User: The target is the plasmid replication, integration and excision activator from Actinomycetes: MAIQKGHRFPMEHADAFPRGLMLLGPIGPDMEFERPNVQKADPATGLRQWAGAVSDPDEPKAKRASFVVTFLAEVQPVPSTPELVAGSGIRMIELEGLTAEPRRMGQGEYTYVGYVYRATGIRGDVNSPAPVSKSSSAPRGETVKAGA

The starting minibinder is: SRREIRRRMRIIRRFLRRHEPALEEYPPYNPDDPDPDPDNPNSPAYRIRKTVRILRRALRELRRQL

In silico complex, binder last:
């Protein structure tokens, strides 16, 4: 045995989505199937779940390049990045607190290892403090060296 | 501005080029196979078709603004 089933691997957004990630509409509450008036809560964190449909241009299989990210947050994430076309709902986003959970996906003989992606937020969310750059080693060379 | 419109078009075209081949690859609708149900919002076929539709519409709108 090694890693427990259901483990959530922390990832940097840039590592998971090196060519960006596009949100394809509003992020809405993720409701329980049998109780549609009850928003799902994540059993691991207790946080409310929200869902956003996204597109990833780096996914090797085109059939898997459009999927849903689950957001774990007390309040609805609201991206601050502009819509690429007014009223379209599409915008480029960067995920914060990203985790990937490996999961067997597909049917019958055509199974593969996919991932369930969860995030705690979006960089520059209207409802959160102004975002800090990806890390303190961001490119202000003389003041922030990777070794500093 | 026209420069910003062209920038946004390049972004949309990059994503669209990822998804359009998938339209030709997925199997026809089969009600006994839940993955390729074009009307099931949980199916990959539905998500791919919706994504391409959204991106094509967005691209057409930006072209009109040029």

Where does it sit?

Reply: Its two helices lie against target strands bearing Met22, Leu24, Ser55, Ser66 and Met92, between the target's Pro57–Ala65 and Glu83–Val85 loops. All structures and outcomes here are computed, not measured.

User: What does changing the binder's proline 34 to leucine do?

Reply: It is predicted to be tolerated, with no real change. Either side chain only grazes target Gln107, so little seems at stake. The starting design remains the incumbent.

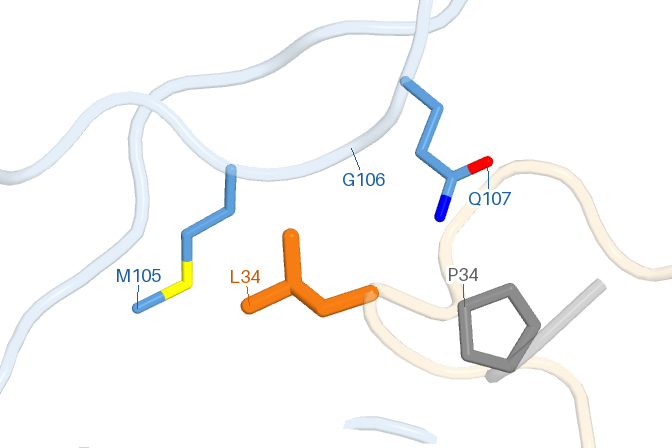
Proline 34 to leucine near Met105, Gly106 and Gln107, with the old side chain gray, the new orange and target residues blue. Only one of the repeated predictions is pictured each time, with dashes for its possible hydrogen bonds; the text counts only contacts that most of the models share.

User: Isoleucine 48 to lysine, alanine 58 to leucine and glutamate 61 to aspartate?

Reply: Predicted binding is far weaker. The original residues touch target Lys63 and Val85, but this candidate has no reliable pose. Lys48 might repel target Lys63, though no edit is isolated.

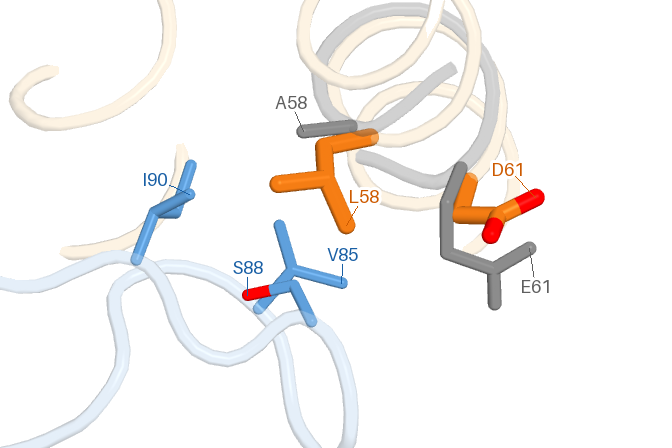
Alanine 58 to leucine and glutamate 61 to aspartate, overlaid on the earlier pose near target Val85, Ser88 and Ile90.

User: Histidine 19 to phenylalanine with tyrosine 26 to isoleucine?

Reply: The pair is computed to be unfavorable. Phe19 rests against target Ser55 but cannot make histidine's hydrogen bond to it, a plausible cost. Position 26 also loses its faint touch on target Lys63.

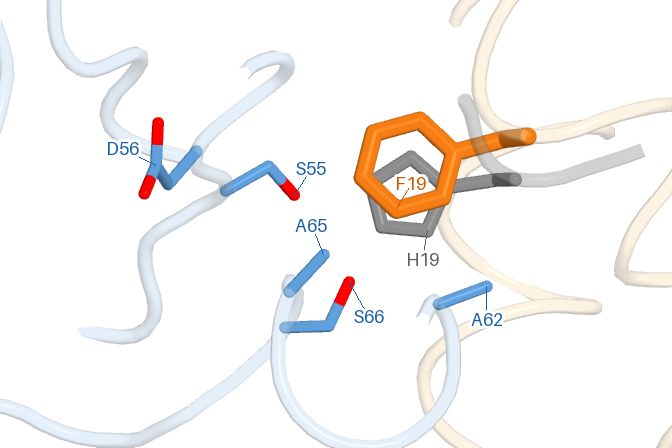
Histidine 19 to phenylalanine beside target Ser55, Ala65 and Ser66.

User: Arginine 8 to leucine and isoleucine 48 to glutamate?

Reply: These are predicted to be severely damaging, and no dependable pose emerges. Leucine cannot replace Arg8's hydrogen bonds to the backbone of target Glu83 and Leu84, while glutamate puts charge at a packing position. Either could be responsible.

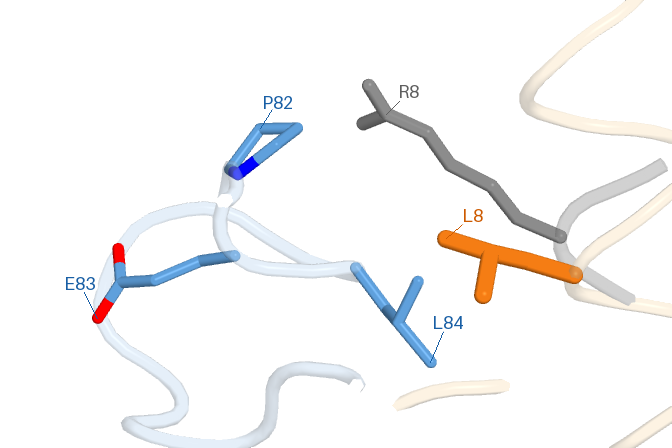
Arginine 8 to leucine, overlaid on the earlier pose near target Pro82, Glu83 and Leu84.

User: Arginine 18 to lysine with alanine 22 to glycine?

Reply: Predicted binding is stronger, making this the incumbent. The pose shifts, and Lys18 hydrogen-bonds to the target backbone at Pro57 and Glu59, where arginine reached Glu59 and Pro60. Gly22 gives up alanine's contacts with target Ala62 and Lys63. The smaller pair may let the first helix settle differently against this loop.

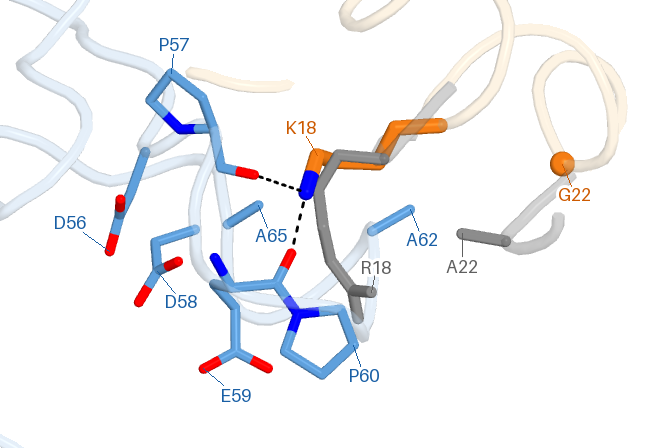
Arginine 18 to lysine and alanine 22 to glycine along the target loop from Asp56 to Ala65.

User: Tyrosine 26 to phenylalanine and arginine 47 to serine?

Reply: Together they are computed to be strongly unfavorable. Ser47 keeps arginine's contact with target Leu24 but not Ala53, and Phe26 loses a marginal loop contact. Reduced coverage of the strands may contribute.

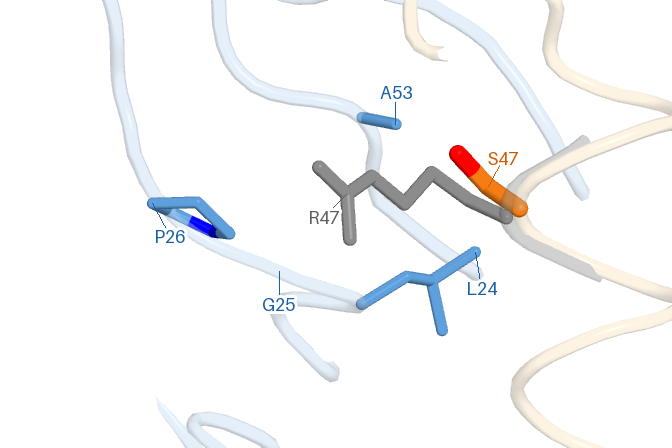
Arginine 47 to serine near target Leu24 and Ala53.

User: Arginine 14 to asparagine, arginine 47 to isoleucine and leucine 55 to isoleucine?

Reply: Predicted binding is much weaker, with no trustworthy pose. Removing Arg14's like charge beside target Arg19 does not rescue the combination. Two beta-branched residues might fit the second helix poorly, but the cause is unresolved.

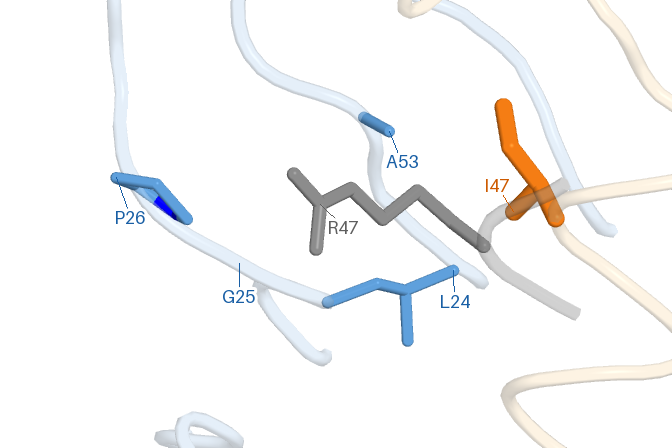
Arginine 47 to isoleucine near target Leu24 and Ala53.

User: Lysine 18 to methionine?

Reply: That is predicted to be damaging. Methionine touches target Glu59 and Pro60 but loses both backbone hydrogen bonds, suggesting that this loop needs a donor as well as a long side chain.

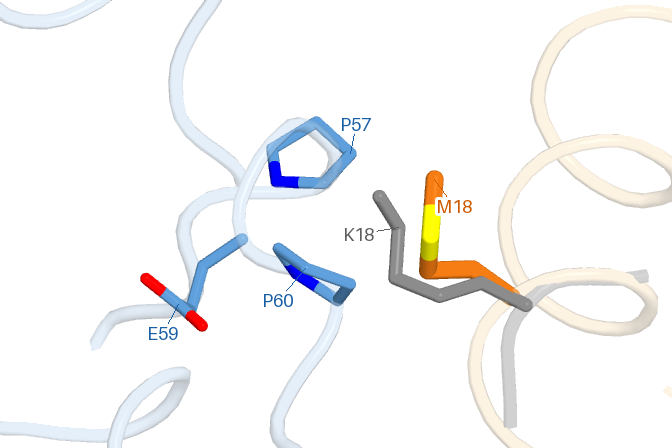
Lysine 18 to methionine beside target Pro57, Glu59 and Pro60.

User: Arginine 14 to tyrosine?

Reply: Predicted binding is essentially unchanged, so the incumbent stays. Tyrosine replaces the like-charge pairing with a hydrogen bond to target Arg19 and leans on target Pro57. The pose shifts and other contacts are traded, perhaps offsetting the benefit.

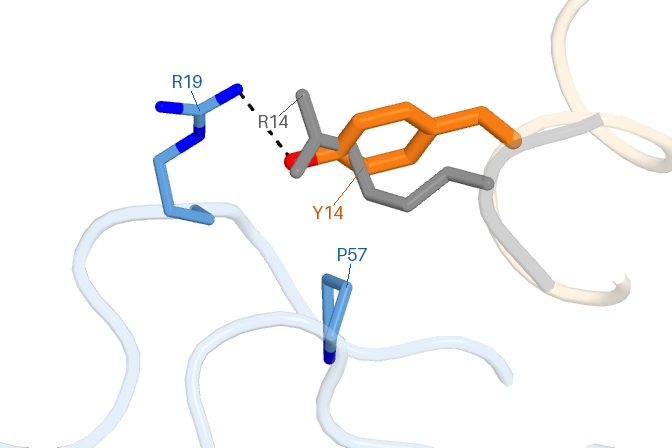
Arginine 14 to tyrosine beside target Arg19 and Pro57.

User: Isoleucine 48 to leucine?

Reply: This edit is predicted to be highly damaging. Isoleucine sits against target Leu24 and Ser66 in the incumbent, whereas leucine meets target Ala62 instead. They are isomers, so shape probably matters here.

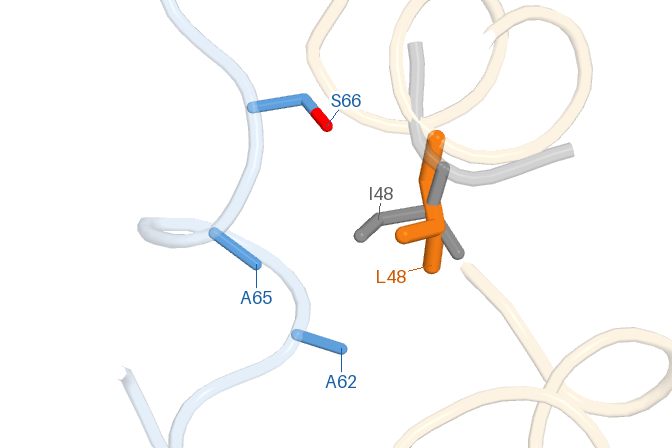
Isoleucine 48 to leucine near target Ala62, Ala65 and Ser66.

User: Arginine 14 to tyrosine, histidine 19 to asparagine and proline 21 to lysine?

Reply: The combination is predicted to be advantageous and becomes the incumbent. In a shifted pose, Asn19 hydrogen-bonds to both target Ser55 and Ser66, where histidine bonded only to Ser55. Lys21 adds contact with target Ala62, and removing proline may steady the helix. Tyr14 lies against target Arg19 and Pro57. It was neutral alone, so the gain probably needs one or both companions.

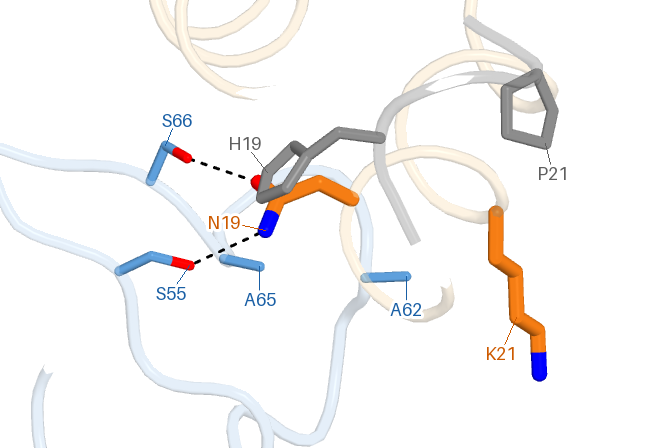
Histidine 19 to asparagine and proline 21 to lysine near target Ser55, Ala62 and Ser66.

User: Tyrosine 26 to methionine?

Reply: It is computed to be favorable and is carried forward. Methionine still lies against target Lys63, without tyrosine's hydrogen bond to that backbone. Elsewhere, binder Asn30 gains a hydrogen bond to target Tyr110, and binder Lys18 one to the target's Pro57 backbone. The flexible side chain may help the binder's loop seat itself.

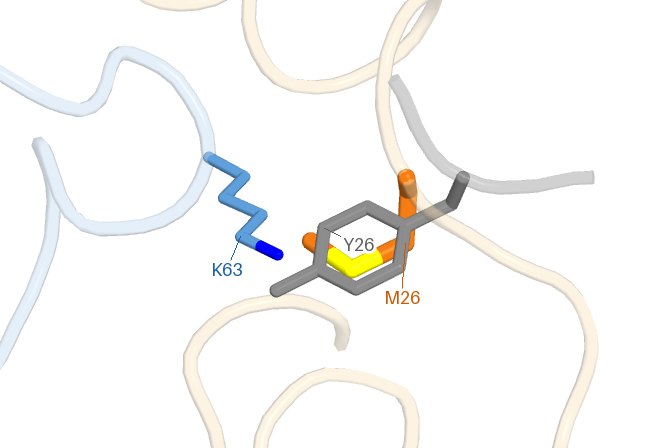
Tyrosine 26 to methionine beside target Lys63.

User: Glutamate 25 to glutamine, aspartate 35 to alanine and proline 44 to glutamate?

Reply: Predicted binding is weaker. Ala35 forfeits salt bridges to target Lys63 and Arg64 and a hydrogen bond to target Tyr112. Glu44 takes over those last two partners and Gln25 touches target Lys63, apparently without compensating.

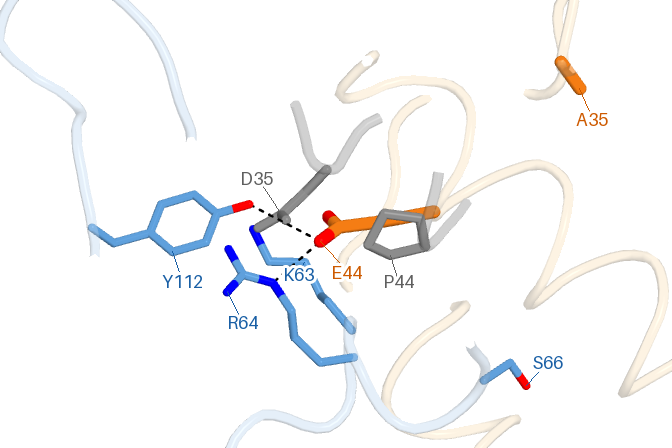
Proline 44 to glutamate and aspartate 35 to alanine near target Lys63, Arg64 and Tyr112.

User: Methionine 26 to leucine with isoleucine 48 to threonine?

Reply: This candidate is computed to be unfavorable. Leu26 retains contact with target Lys63, while Thr48 swaps packing on that residue for a hydrogen bond to its backbone. Lost hydrophobic bulk could matter, though the edits are not separated.

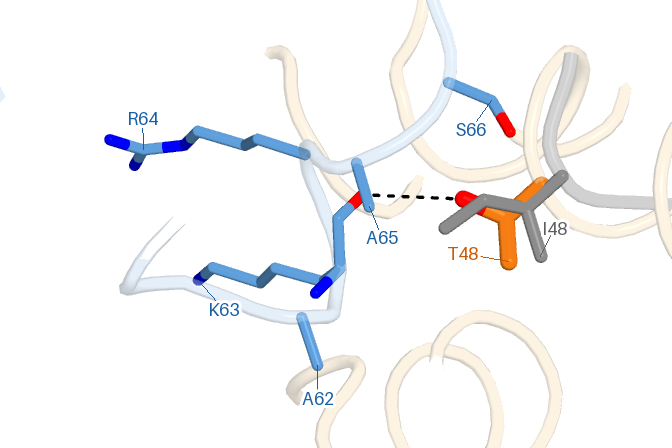
Isoleucine 48 to threonine beside the target stretch from Ala62 to Ser66.

User: Asparagine 19 to arginine?

Reply: Predicted binding becomes far weaker. Arginine keeps the bond to target Ser55 and reaches the Asp56 backbone, but loses Ser66. Neighboring binder Lys18 lets go of target Pro57, suggesting that arginine is too large here.

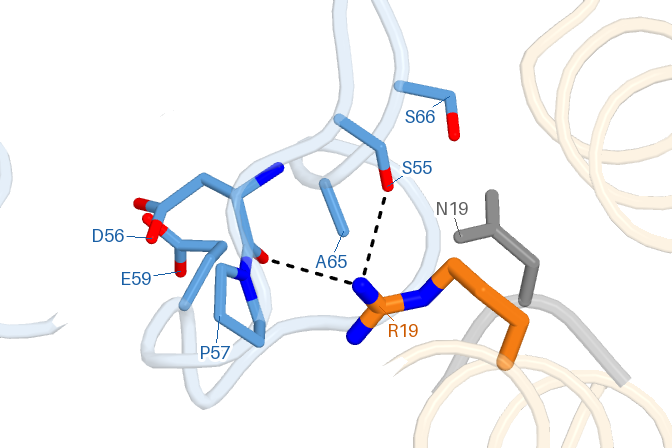
Asparagine 19 to arginine near target Ser55, Asp56 and Ser66.

User: Phenylalanine 15 to tyrosine, aspartate 35 to alanine and proline 44 to methionine?

Reply: The set is predicted to be damaging. Tyr15 keeps the ring's packing and adds hydrogen bonds to the backbone of target Gly20 and Leu21. Position 44 moves from target Arg64 to Lys63. Asp35's salt bridges vanish again, as do the binder's hydrogen bonds to target Gln107 and Tyr110, which may outweigh any gain.

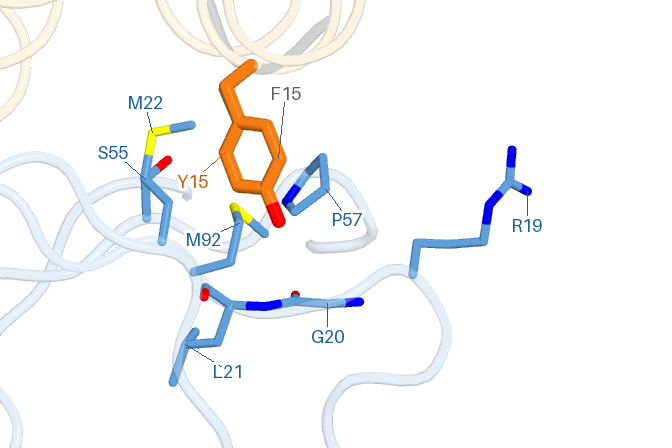
Phenylalanine 15 to tyrosine among target Gly20, Leu21, Met22, Pro57 and Met92.

User: Asparagine 30 to glutamine and proline 34 to valine?

Reply: They are computed to be unfavorable. Gln30 loses the hydrogen bond to target Tyr110, and Val34 touches target Gln107 instead of Met105, Gly106 and Tyr112. Proline was dispensable at the start, but its loop now lies against the target, where rigidity may count.

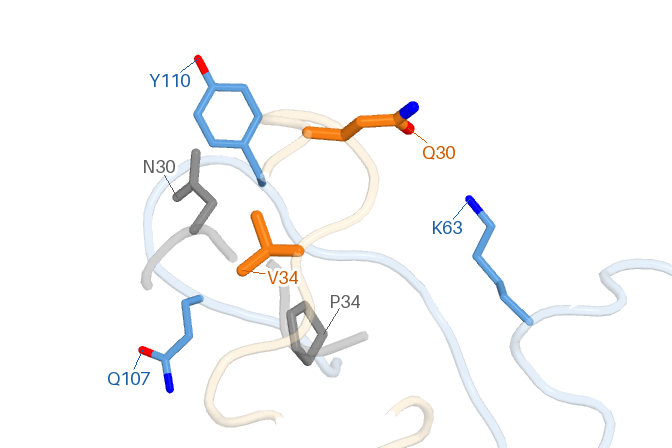
Proline 34 to valine and asparagine 30 to glutamine near target Lys63, Gln107 and Tyr110.

User: Tyrosine 14 to aspartate, aspartate 33 to phenylalanine and aspartate 35 to serine?

Reply: Predicted binding is weaker. Asp14 trades packing on target Pro57 for a salt bridge to target Arg19. Phe33 leaves target Tyr110, and Ser35 keeps none of aspartate's contacts. Every candidate lacking Asp35 fares worse, which implicates it without isolating it.

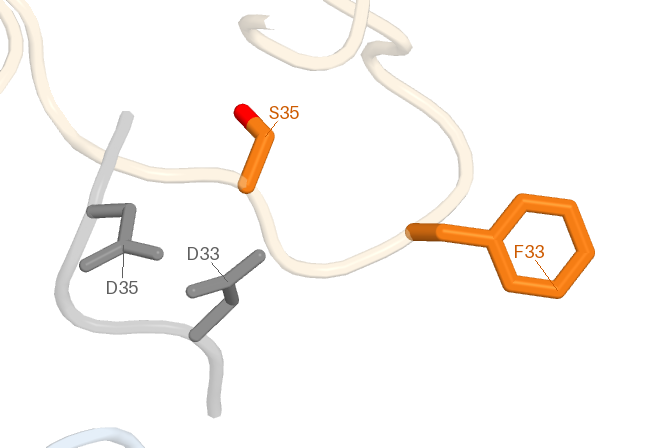
Aspartate 35 to serine and aspartate 33 to phenylalanine, with no target residue close enough to draw.

User: Which design is best overall?

Reply: The incumbent carrying Tyr14, Lys18, Asn19, Lys21, Gly22 and Met26 has a confidently modelled interface and far stronger predicted binding than the start.

Its sequence is: SRREIRRRMRIIRYFLRKNEKGLEEMPPYNPDDPDPDPDNPNSPAYRIRKTVRILRRALRELRRQL

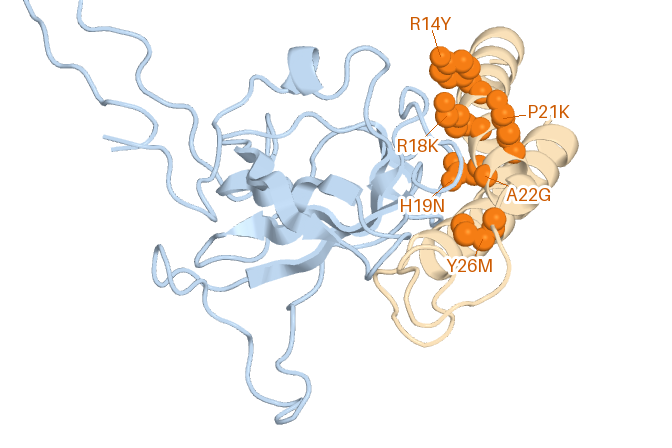
The final complex, with the target pale blue, the binder pale orange and side chains that differ from the start as orange spheres.

User: What does this target want from a binder?

Reply: On the first helix, the predictions favor a hydrogen-bond donor such as Lys18 for the target's Pro57–Glu59 backbone, and a compact polar Asn19 between target Ser55 and Ser66. The modelled interface also relies on Phe15's ring over target Met22, Pro57 and Met92, and Arg8 at the target's Glu83–Leu84 backbone.

In the binder's loop, they favor flexible Met26 against target Lys63, Asn30 at target Tyr110, Pro34 against target Tyr112, and acidic Asp35 facing target Lys63 and Arg64. On the second helix, they favor keeping long Arg47 across the strands and hydrophobic, beta-branched Ile48. Support for positions 8, 30, 34, 35 and 47 comes from combined edits, so it is less certain.

They disfavor removing the donor at 18, placing bulky residues at 19, reshaping 48, even to leucine, and giving up the loop's contacts for a new bond elsewhere.